The starting design was a 71-residue minibinder that lay against its target, a DUF4440 domain-containing protein from Nitrosomonadales, mainly through its first helix and fourth strand. All structures and outcomes described here were computed, and no affinity was measured.

Target sequence: MAKQSDDIEVIKQLAEDWRSGWLAGDAEALLSLYADDPVLMPSGQPAVFGKDAIRPLYQSVLKEYIFKSQTRLMDIEASGDLGYFWSTYKLTATPKAGGESFEEEGKSVFIVKRQHGGAWKISRLIDNSDRVPTSS

Starting binder sequence: SSSSISFSALLYTVAVAIRAFEASGSETGVVLPLEFRRRRRDDGRDEIVRVRARIWKDEDDDYRLRVEVLR

The predicted pose of the binder on its target:
């Protein structure tokens, strides 16, 4: 039976695996970290519902860009089957074909849930850019 | 000041481009314009950042993408 401190270490590893997936450009590794019905909430943008919508999005950006990030994990907490972690980040996306890089600083909150079988997965990802929000 | 878009705006651009491509039935791809309003960090002024996105599928049926921030 896992203790709460063991859950914290599993969630910490999930956070590291998420970051590593982006750095390695591995869309399927990233998708494996998500629950069955995940929701992405990009800063200032409509939510993206479900792995079927997320997969082509991640696959296309990871095919075209190299991602570098500086990430600082801030807090991890868990109680029962629910937890969260949040991080600050500085991200650069550099197009493989050449051209201008895209940069962003901000913070993200990850709501995580223990699955059937004990694995922790990302259920919600909320991004909050440090830039002033814009509307299209 | 930076003329780039945020990562979140990039994700939105790609999501919109994928939907447009799928709706088009095109075999050669889709080019679409987008505009983003943002507040400049340097001086707090509002600006419009214009983007052109091109999306197509390669021989392996994988999405390919080019995003250009216009001046």

On the binder's helix, Phe7 sat among target Trp22, Phe67, Leu91 and Glu104, while Leu10, Leu11, Val14 and Ile18 covered a largely nonpolar surface made of target Pro56, Leu57, Val61, Tyr65 and Phe102. The fourth strand ran past target Lys63 and Glu64 and formed salt bridges with both. This design served as the first lead, and all mutations were made in the binder.

The first mutant combined I5R, F7H and L65S. Ile5, in the N-terminal loop, had rested on target Phe102, Phe7 had filled its mostly hydrophobic site, and Leu65 had met target Glu64 through packing and a backbone hydrogen bond. The mutations were predicted to destabilize the complex greatly. No reliable binding mode emerged, plausibly because three nonpolar interface residues had become polar or charged together.

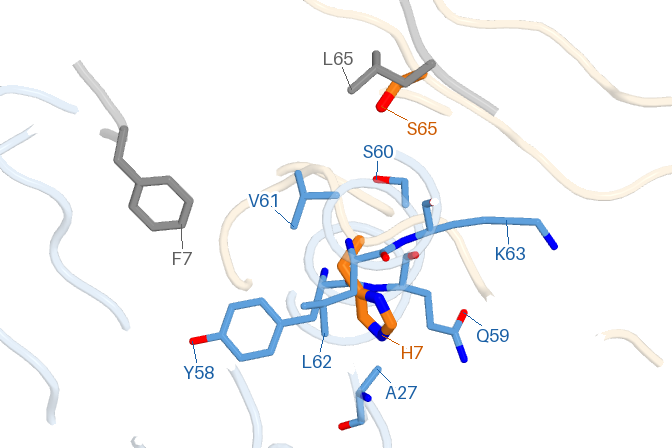
F7H and L65S are overlaid on the lead's pose near target Ser60, Val61 and Lys63, with old side chains in gray, new ones in orange and target residues in blue. Each close-up shows one of several predicted models, with close polar atoms joined by dashes; only those that persist from model to model count as bonds in the text.

S3N, S6G and R64H came next. Loop residues Ser3 and Ser6 had only grazed the target, whereas Arg64 had lain against target Lys63 and formed a salt bridge with Glu64. This mutant was predicted to destabilize the complex. Its placement was uncertain, but loss of the salt bridge or a more flexible loop could have been responsible.

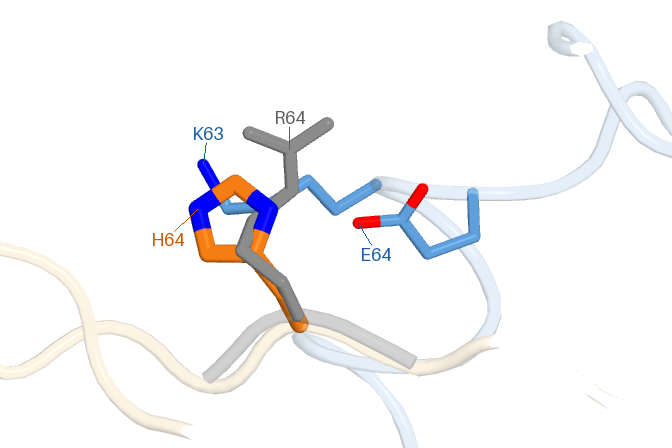
R64H is shown with target Lys63 and Glu64.

Another mutant carried L65I, V67M and R71M. On the fourth strand, Leu65 had touched target Glu64 and Val67 had touched Phe102, while Arg71 had no lasting contact. The prediction was a less stable complex, with no well-defined pose. Both strand positions stayed hydrophobic, which suggested that side-chain shape might also matter there.

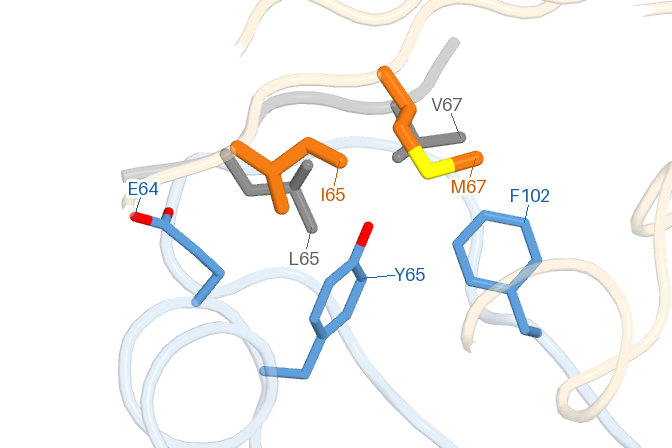
L65I and V67M appear beside target Glu64, Tyr65 and Phe102.

I5L, A9F and D62E altered the loop residue on target Phe102, a helix residue that brushed Gln45, and a strand residue paired with Lys63. Together they were predicted to stabilize the complex, and this mutant became the current lead. Leu5 stayed on Phe102 and added a backbone-to-backbone hydrogen bond with target Glu103. Glu62 kept the salt bridge and also packed against Lys63, although binder Asp58 lost its own bridge to that lysine. Phe9 hardly reached the target, so a better seated loop and the longer acidic side chain were the likelier contributors.

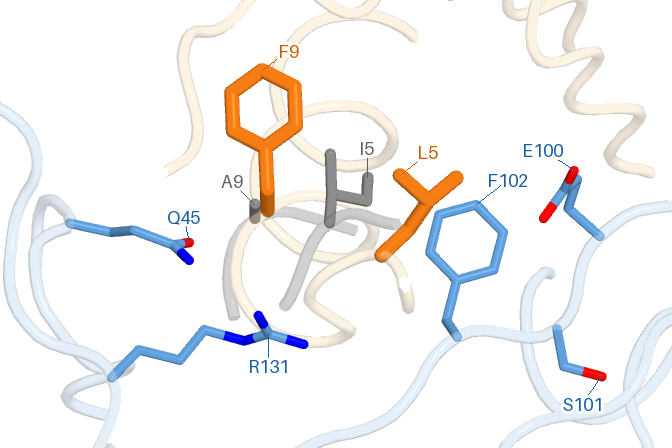
I5L and A9F are drawn with target Gln45, Glu100, Phe102 and Arg131.

S8W, V30E and R38E were then added to this lead. Ser8, early in the helix, had hydrogen-bonded to target Gln45 and Glu104. On the strands, Val30 had no persistent partner and Arg38 had skimmed target Thr134. The set was predicted to stabilize the complex and was carried forward. Trp8 packed against target Pro42, Ser43, Glu104 and Asp127, kept the backbone bond to Gln45 and hydrogen-bonded to Tyr89, suggesting that the indole filled space left open by serine. Glu38 lay at the edge of target Arg131, where a negative charge should be more welcome, and binder Arg39 and Asp46 gained hydrogen bonds to target Pro133 and Ser135, respectively. The share due to each mutation was not resolved.

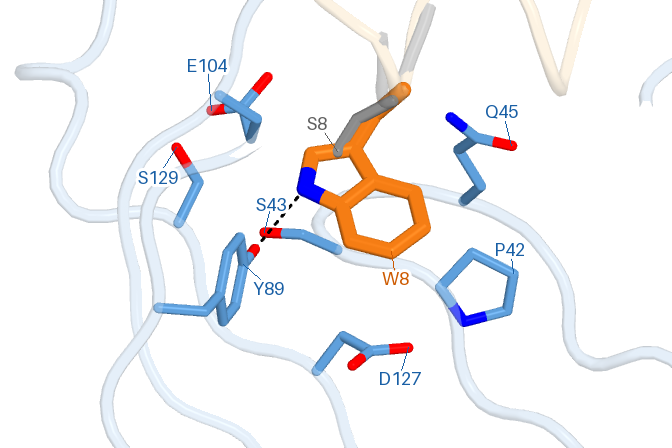
S8W is shown among target Pro42, Ser43, Gln45, Tyr89, Glu104 and Asp127.

In the mutant with E27G, R45D and Y63F, only the fourth-strand residue Tyr63 had made steady contact, lying on target Pro56 and Ser60. The predicted stability of the complex was essentially unchanged, and the current lead was kept. Phe63 made the same contacts, so the hydroxyl appeared dispensable. Elsewhere, binder Leu65 gained packing on target Glu64, and Asp46 lost its bonds to target Ser135.

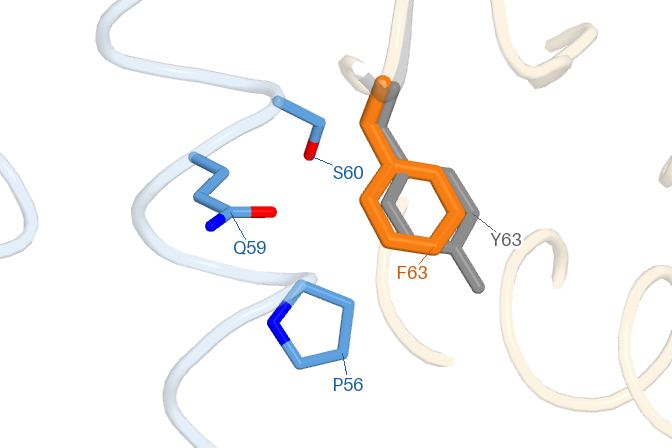
Y63F is seen next to target Pro56, Gln59 and Ser60.

L10E, R39N and Y63H were tested together. Leu10 had been lodged against target Tyr65 and Phe102, Arg39 had bonded to the backbone of Pro133 and touched Thr134, and Tyr63 had covered Pro56 and Ser60. A large destabilization of the complex was predicted, and the binder could not be placed reliably. A carboxylate between aromatic rings would be costly to desolvate, although the other mutations may have contributed.

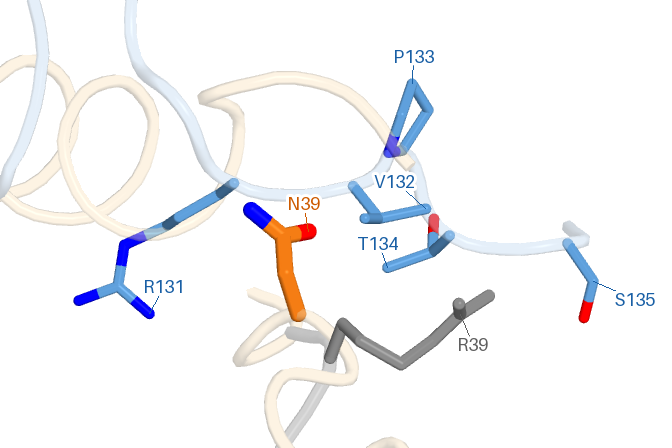
R39N is superimposed on the lead's pose beside target Pro133, Thr134 and Ser135.

The next mutant introduced S6R, L11Y and L65F. In the current lead, Ser6 hydrogen-bonded to target Glu104 and touched Arg131, Leu11 contacted Pro42 and Leu57, and Leu65 lay on Ser60 and Val61. These mutations were predicted to destabilize the complex severely, leaving no dependable pose. Each enlarged a side chain at the interface, so crowding was a reasonable explanation.

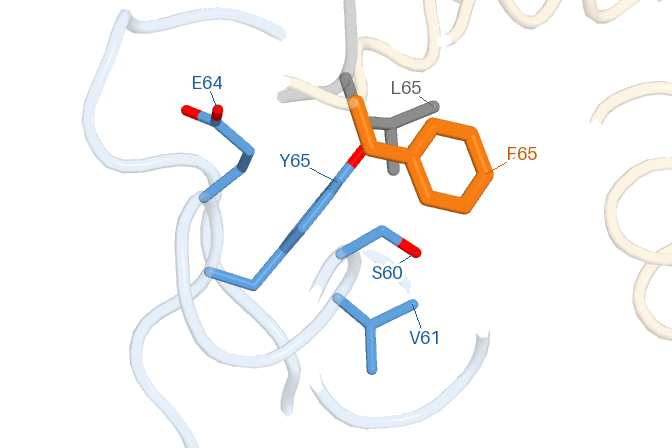
L65F is laid onto the lead's pose with target Ser60, Val61, Glu64 and Tyr65.

R41M, E62R and L65R replaced a loop arginine close to target Arg131, the glutamate paired with Lys63, and the leucine on Ser60 and Val61. The complex was predicted to be far less stable, and its geometry was unresolved. Any relief of repulsion at position 41 was probably outweighed by placing a positive charge opposite Lys63 and another where leucine had packed.

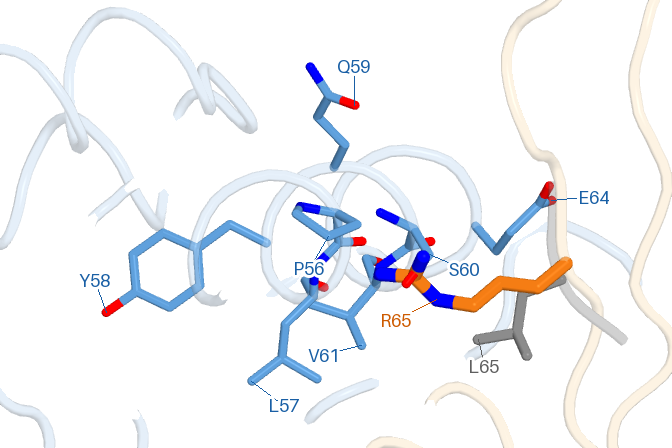
L65R is overlaid on the lead's pose near target Ser60, Val61 and Glu64.

A15P, R37F and D58M involved more peripheral contacts. Ala15 had lightly touched target Leu57, Arg37 had rested on Thr134, and Asp58 had scarcely reached Lys63. This combination was predicted to destabilize the complex strongly. With no trustworthy pose, the contacts offered little explanation, but proline lacks a backbone amide hydrogen and may have disrupted the binding helix.

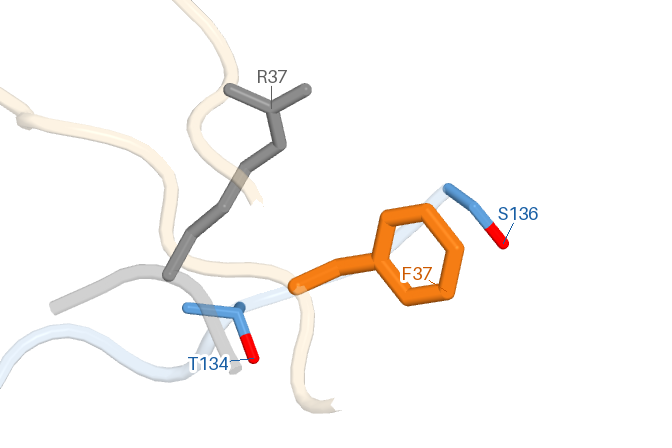
R37F is shown with target Thr134 and Ser136.

A further mutant joined L10Y, Y63F and L65M. Leu10 had faced target Tyr65 and Phe102, while Tyr63 and Leu65 had lain along the target helix bearing Pro56, Ser60 and Val61. The mutations were predicted to destabilize the complex by a wide margin, and no clear binding mode remained. Because Y63F had been tolerated earlier, suspicion fell on the bulkier Tyr10 or the more flexible Met65.

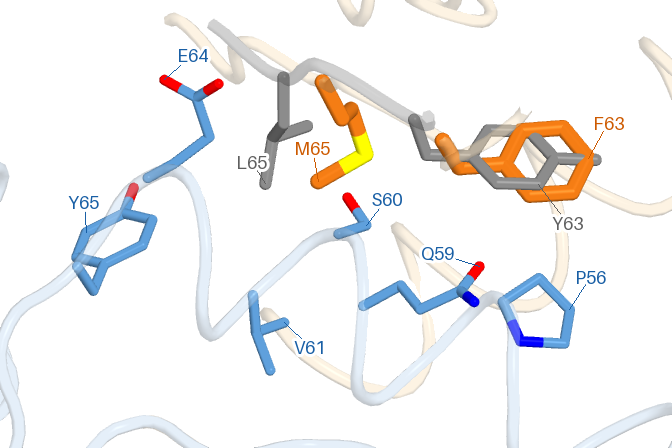
Y63F and L65M appear with target Pro56, Ser60, Val61 and Glu64.

L5K, R41G and V67Y followed. Leu5 had packed against target Glu100 and Phe102, Arg41 had sat near Arg131, and Val67 had also leaned on Phe102. The calculation pointed to a sharply destabilized complex without a settled pose. Putting a charged residue and a much larger one around Phe102 may have spoiled that hydrophobic cluster.

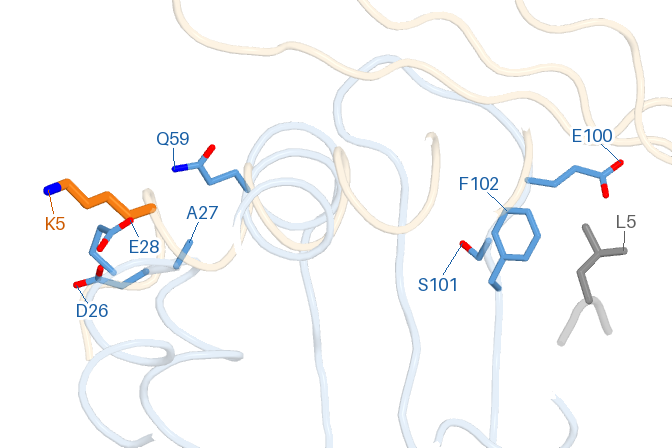
L5K is superimposed on the lead's pose with target Glu100, Ser101 and Phe102.

Another mutant comprised R19E, I48V and Y63F. Neither Arg19 on the helix nor Ile48 on the third strand had steadily engaged the target, and Tyr63 had lain on target Pro56 and Ser60. This set was predicted to stabilize the complex, and it became the current lead. Phe63 now also reached target Gln59, while binder Ile55 gained packing on Ser60 and Leu65 on Glu64. Since Y63F had brought no net gain in other company, R19E or I48V may have helped indirectly, in a way the contacts did not reveal.

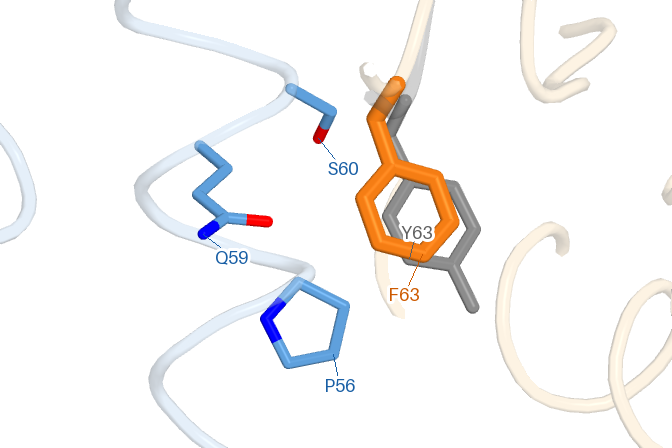
Y63F is drawn against target Pro56, Gln59 and Ser60.

Y12W, V14Q and F63Y were made in the new lead. Tyr12 had contacted target Gln45 and Pro46, Val14 had sat on Leu57 and Val61, and Phe63 had spanned Pro56, Gln59 and Ser60. The mutant was predicted to destabilize the complex greatly. Trp12 kept only its packing on Gln45, and Tyr63 only that on Pro56. Gln14 hydrogen-bonded to target Ser60 and the Leu57 backbone but left Val61, and binder Leu11 came away from Leu57. The new polar bonds apparently did not repay the lost packing.

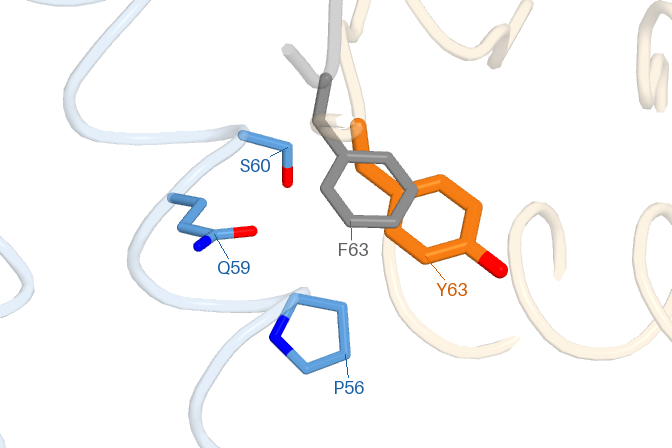
F63Y is shown beside target Pro56, Gln59 and Ser60.

F7H was then combined with R37Q and I55Q. Phe7 had nestled among target Phe67, Leu91, Ala93 and Glu104, Arg37 had touched Thr134, and Ile55 had touched Ser60. A much less stable complex was predicted, with no credible placement of the binder. Both mutants containing His7 had thus fared poorly, consistent with a need for a nonpolar ring, although neither isolated that mutation.

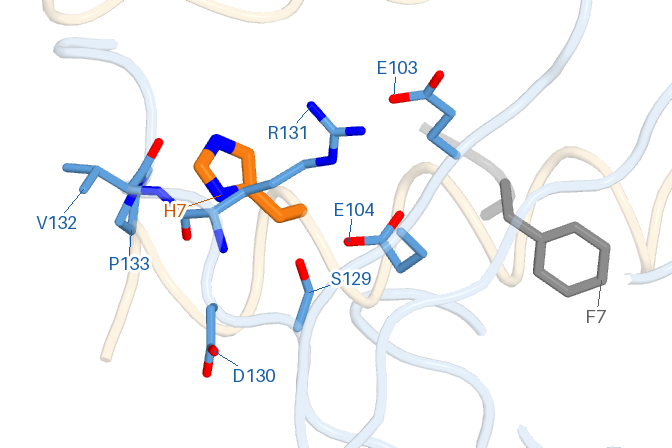
F7H is laid onto the lead's pose near target Glu103, Glu104 and Arg131.

E38K, I55R and R66I changed three strand residues. Glu38 had by now formed a salt bridge with target Arg131, Ile55 had packed against Ser60, and Arg66 had just brushed Ala97. The mutations were predicted to destabilize the complex heavily. Lys38 lost the bridge, Arg55 found no steady partner, and Ile66 made only glancing contacts. Binder Val67 gained a backbone hydrogen bond to target Tyr65, but Val14, Ile18 and Arg37 lost packing on target Val61, Leu57 and Thr134, respectively. The charge reversal and the loss of Ile55 may have loosened the wider interface.

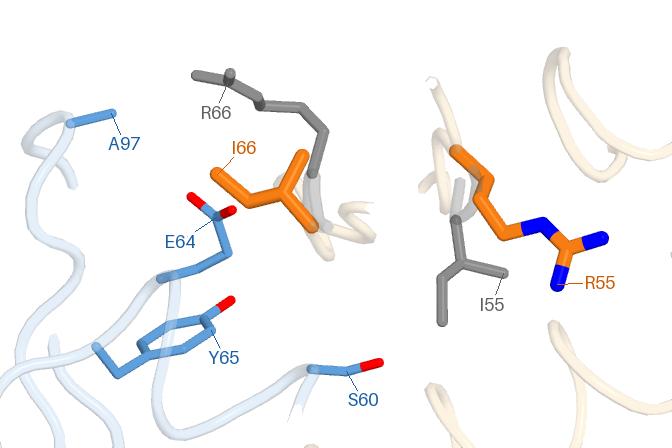
R66I and I55R are shown with target Ser60, Glu64, Tyr65 and Ala97.

The best design overall carried I5L, S8W, A9F, R19E, V30E, R38E, I48V, D62E and Y63F. Its interface was modelled with confidence, and its complex was predicted to be far more stable than that of the starting design.

Final binder sequence: SSSSLSFWFLLYTVAVAIEAFEASGSETGEVLPLEFRERRRDDGRDEVVRVRARIWKDEDDEFRLRVEVLR

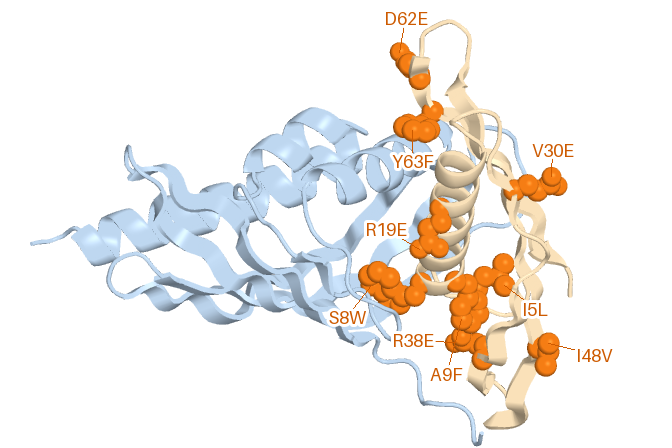
The whole final complex is shown with the target in pale blue, the binder in pale orange and the side chains that differ from the start as orange spheres.

Because mutations were always made in groups, the preferences at single positions remained inferences. The predictions favored an unbroken binder helix with a closely fitted hydrophobic face: Phe7 against target Phe67, Leu91 and Ala93, a large aromatic at position 8 beside target Pro42 and Ser43, and Tyr12 on target Gln45 and Pro46. They also favored aliphatic residues at binder positions 11, 14 and 18 around target Leu57, and at 5, 10 and 67 around target Phe102. Binder Ile55, Phe63 and Leu65 covered the region of target Ser60, and every mutant that replaced Leu65 was predicted to destabilize the complex.

At the rim, the predictions favored complementary charges, with glutamates at binder positions 38 and 62 facing target Arg131 and Lys63, and arginine at 64 facing target Glu64. They disfavored polar or charged residues at the hydrophobic positions, aromatic rings in place of Leu10, Leu11, Leu65 or Val67, proline within the helix, and positive charges opposite target Lys63 or Arg131.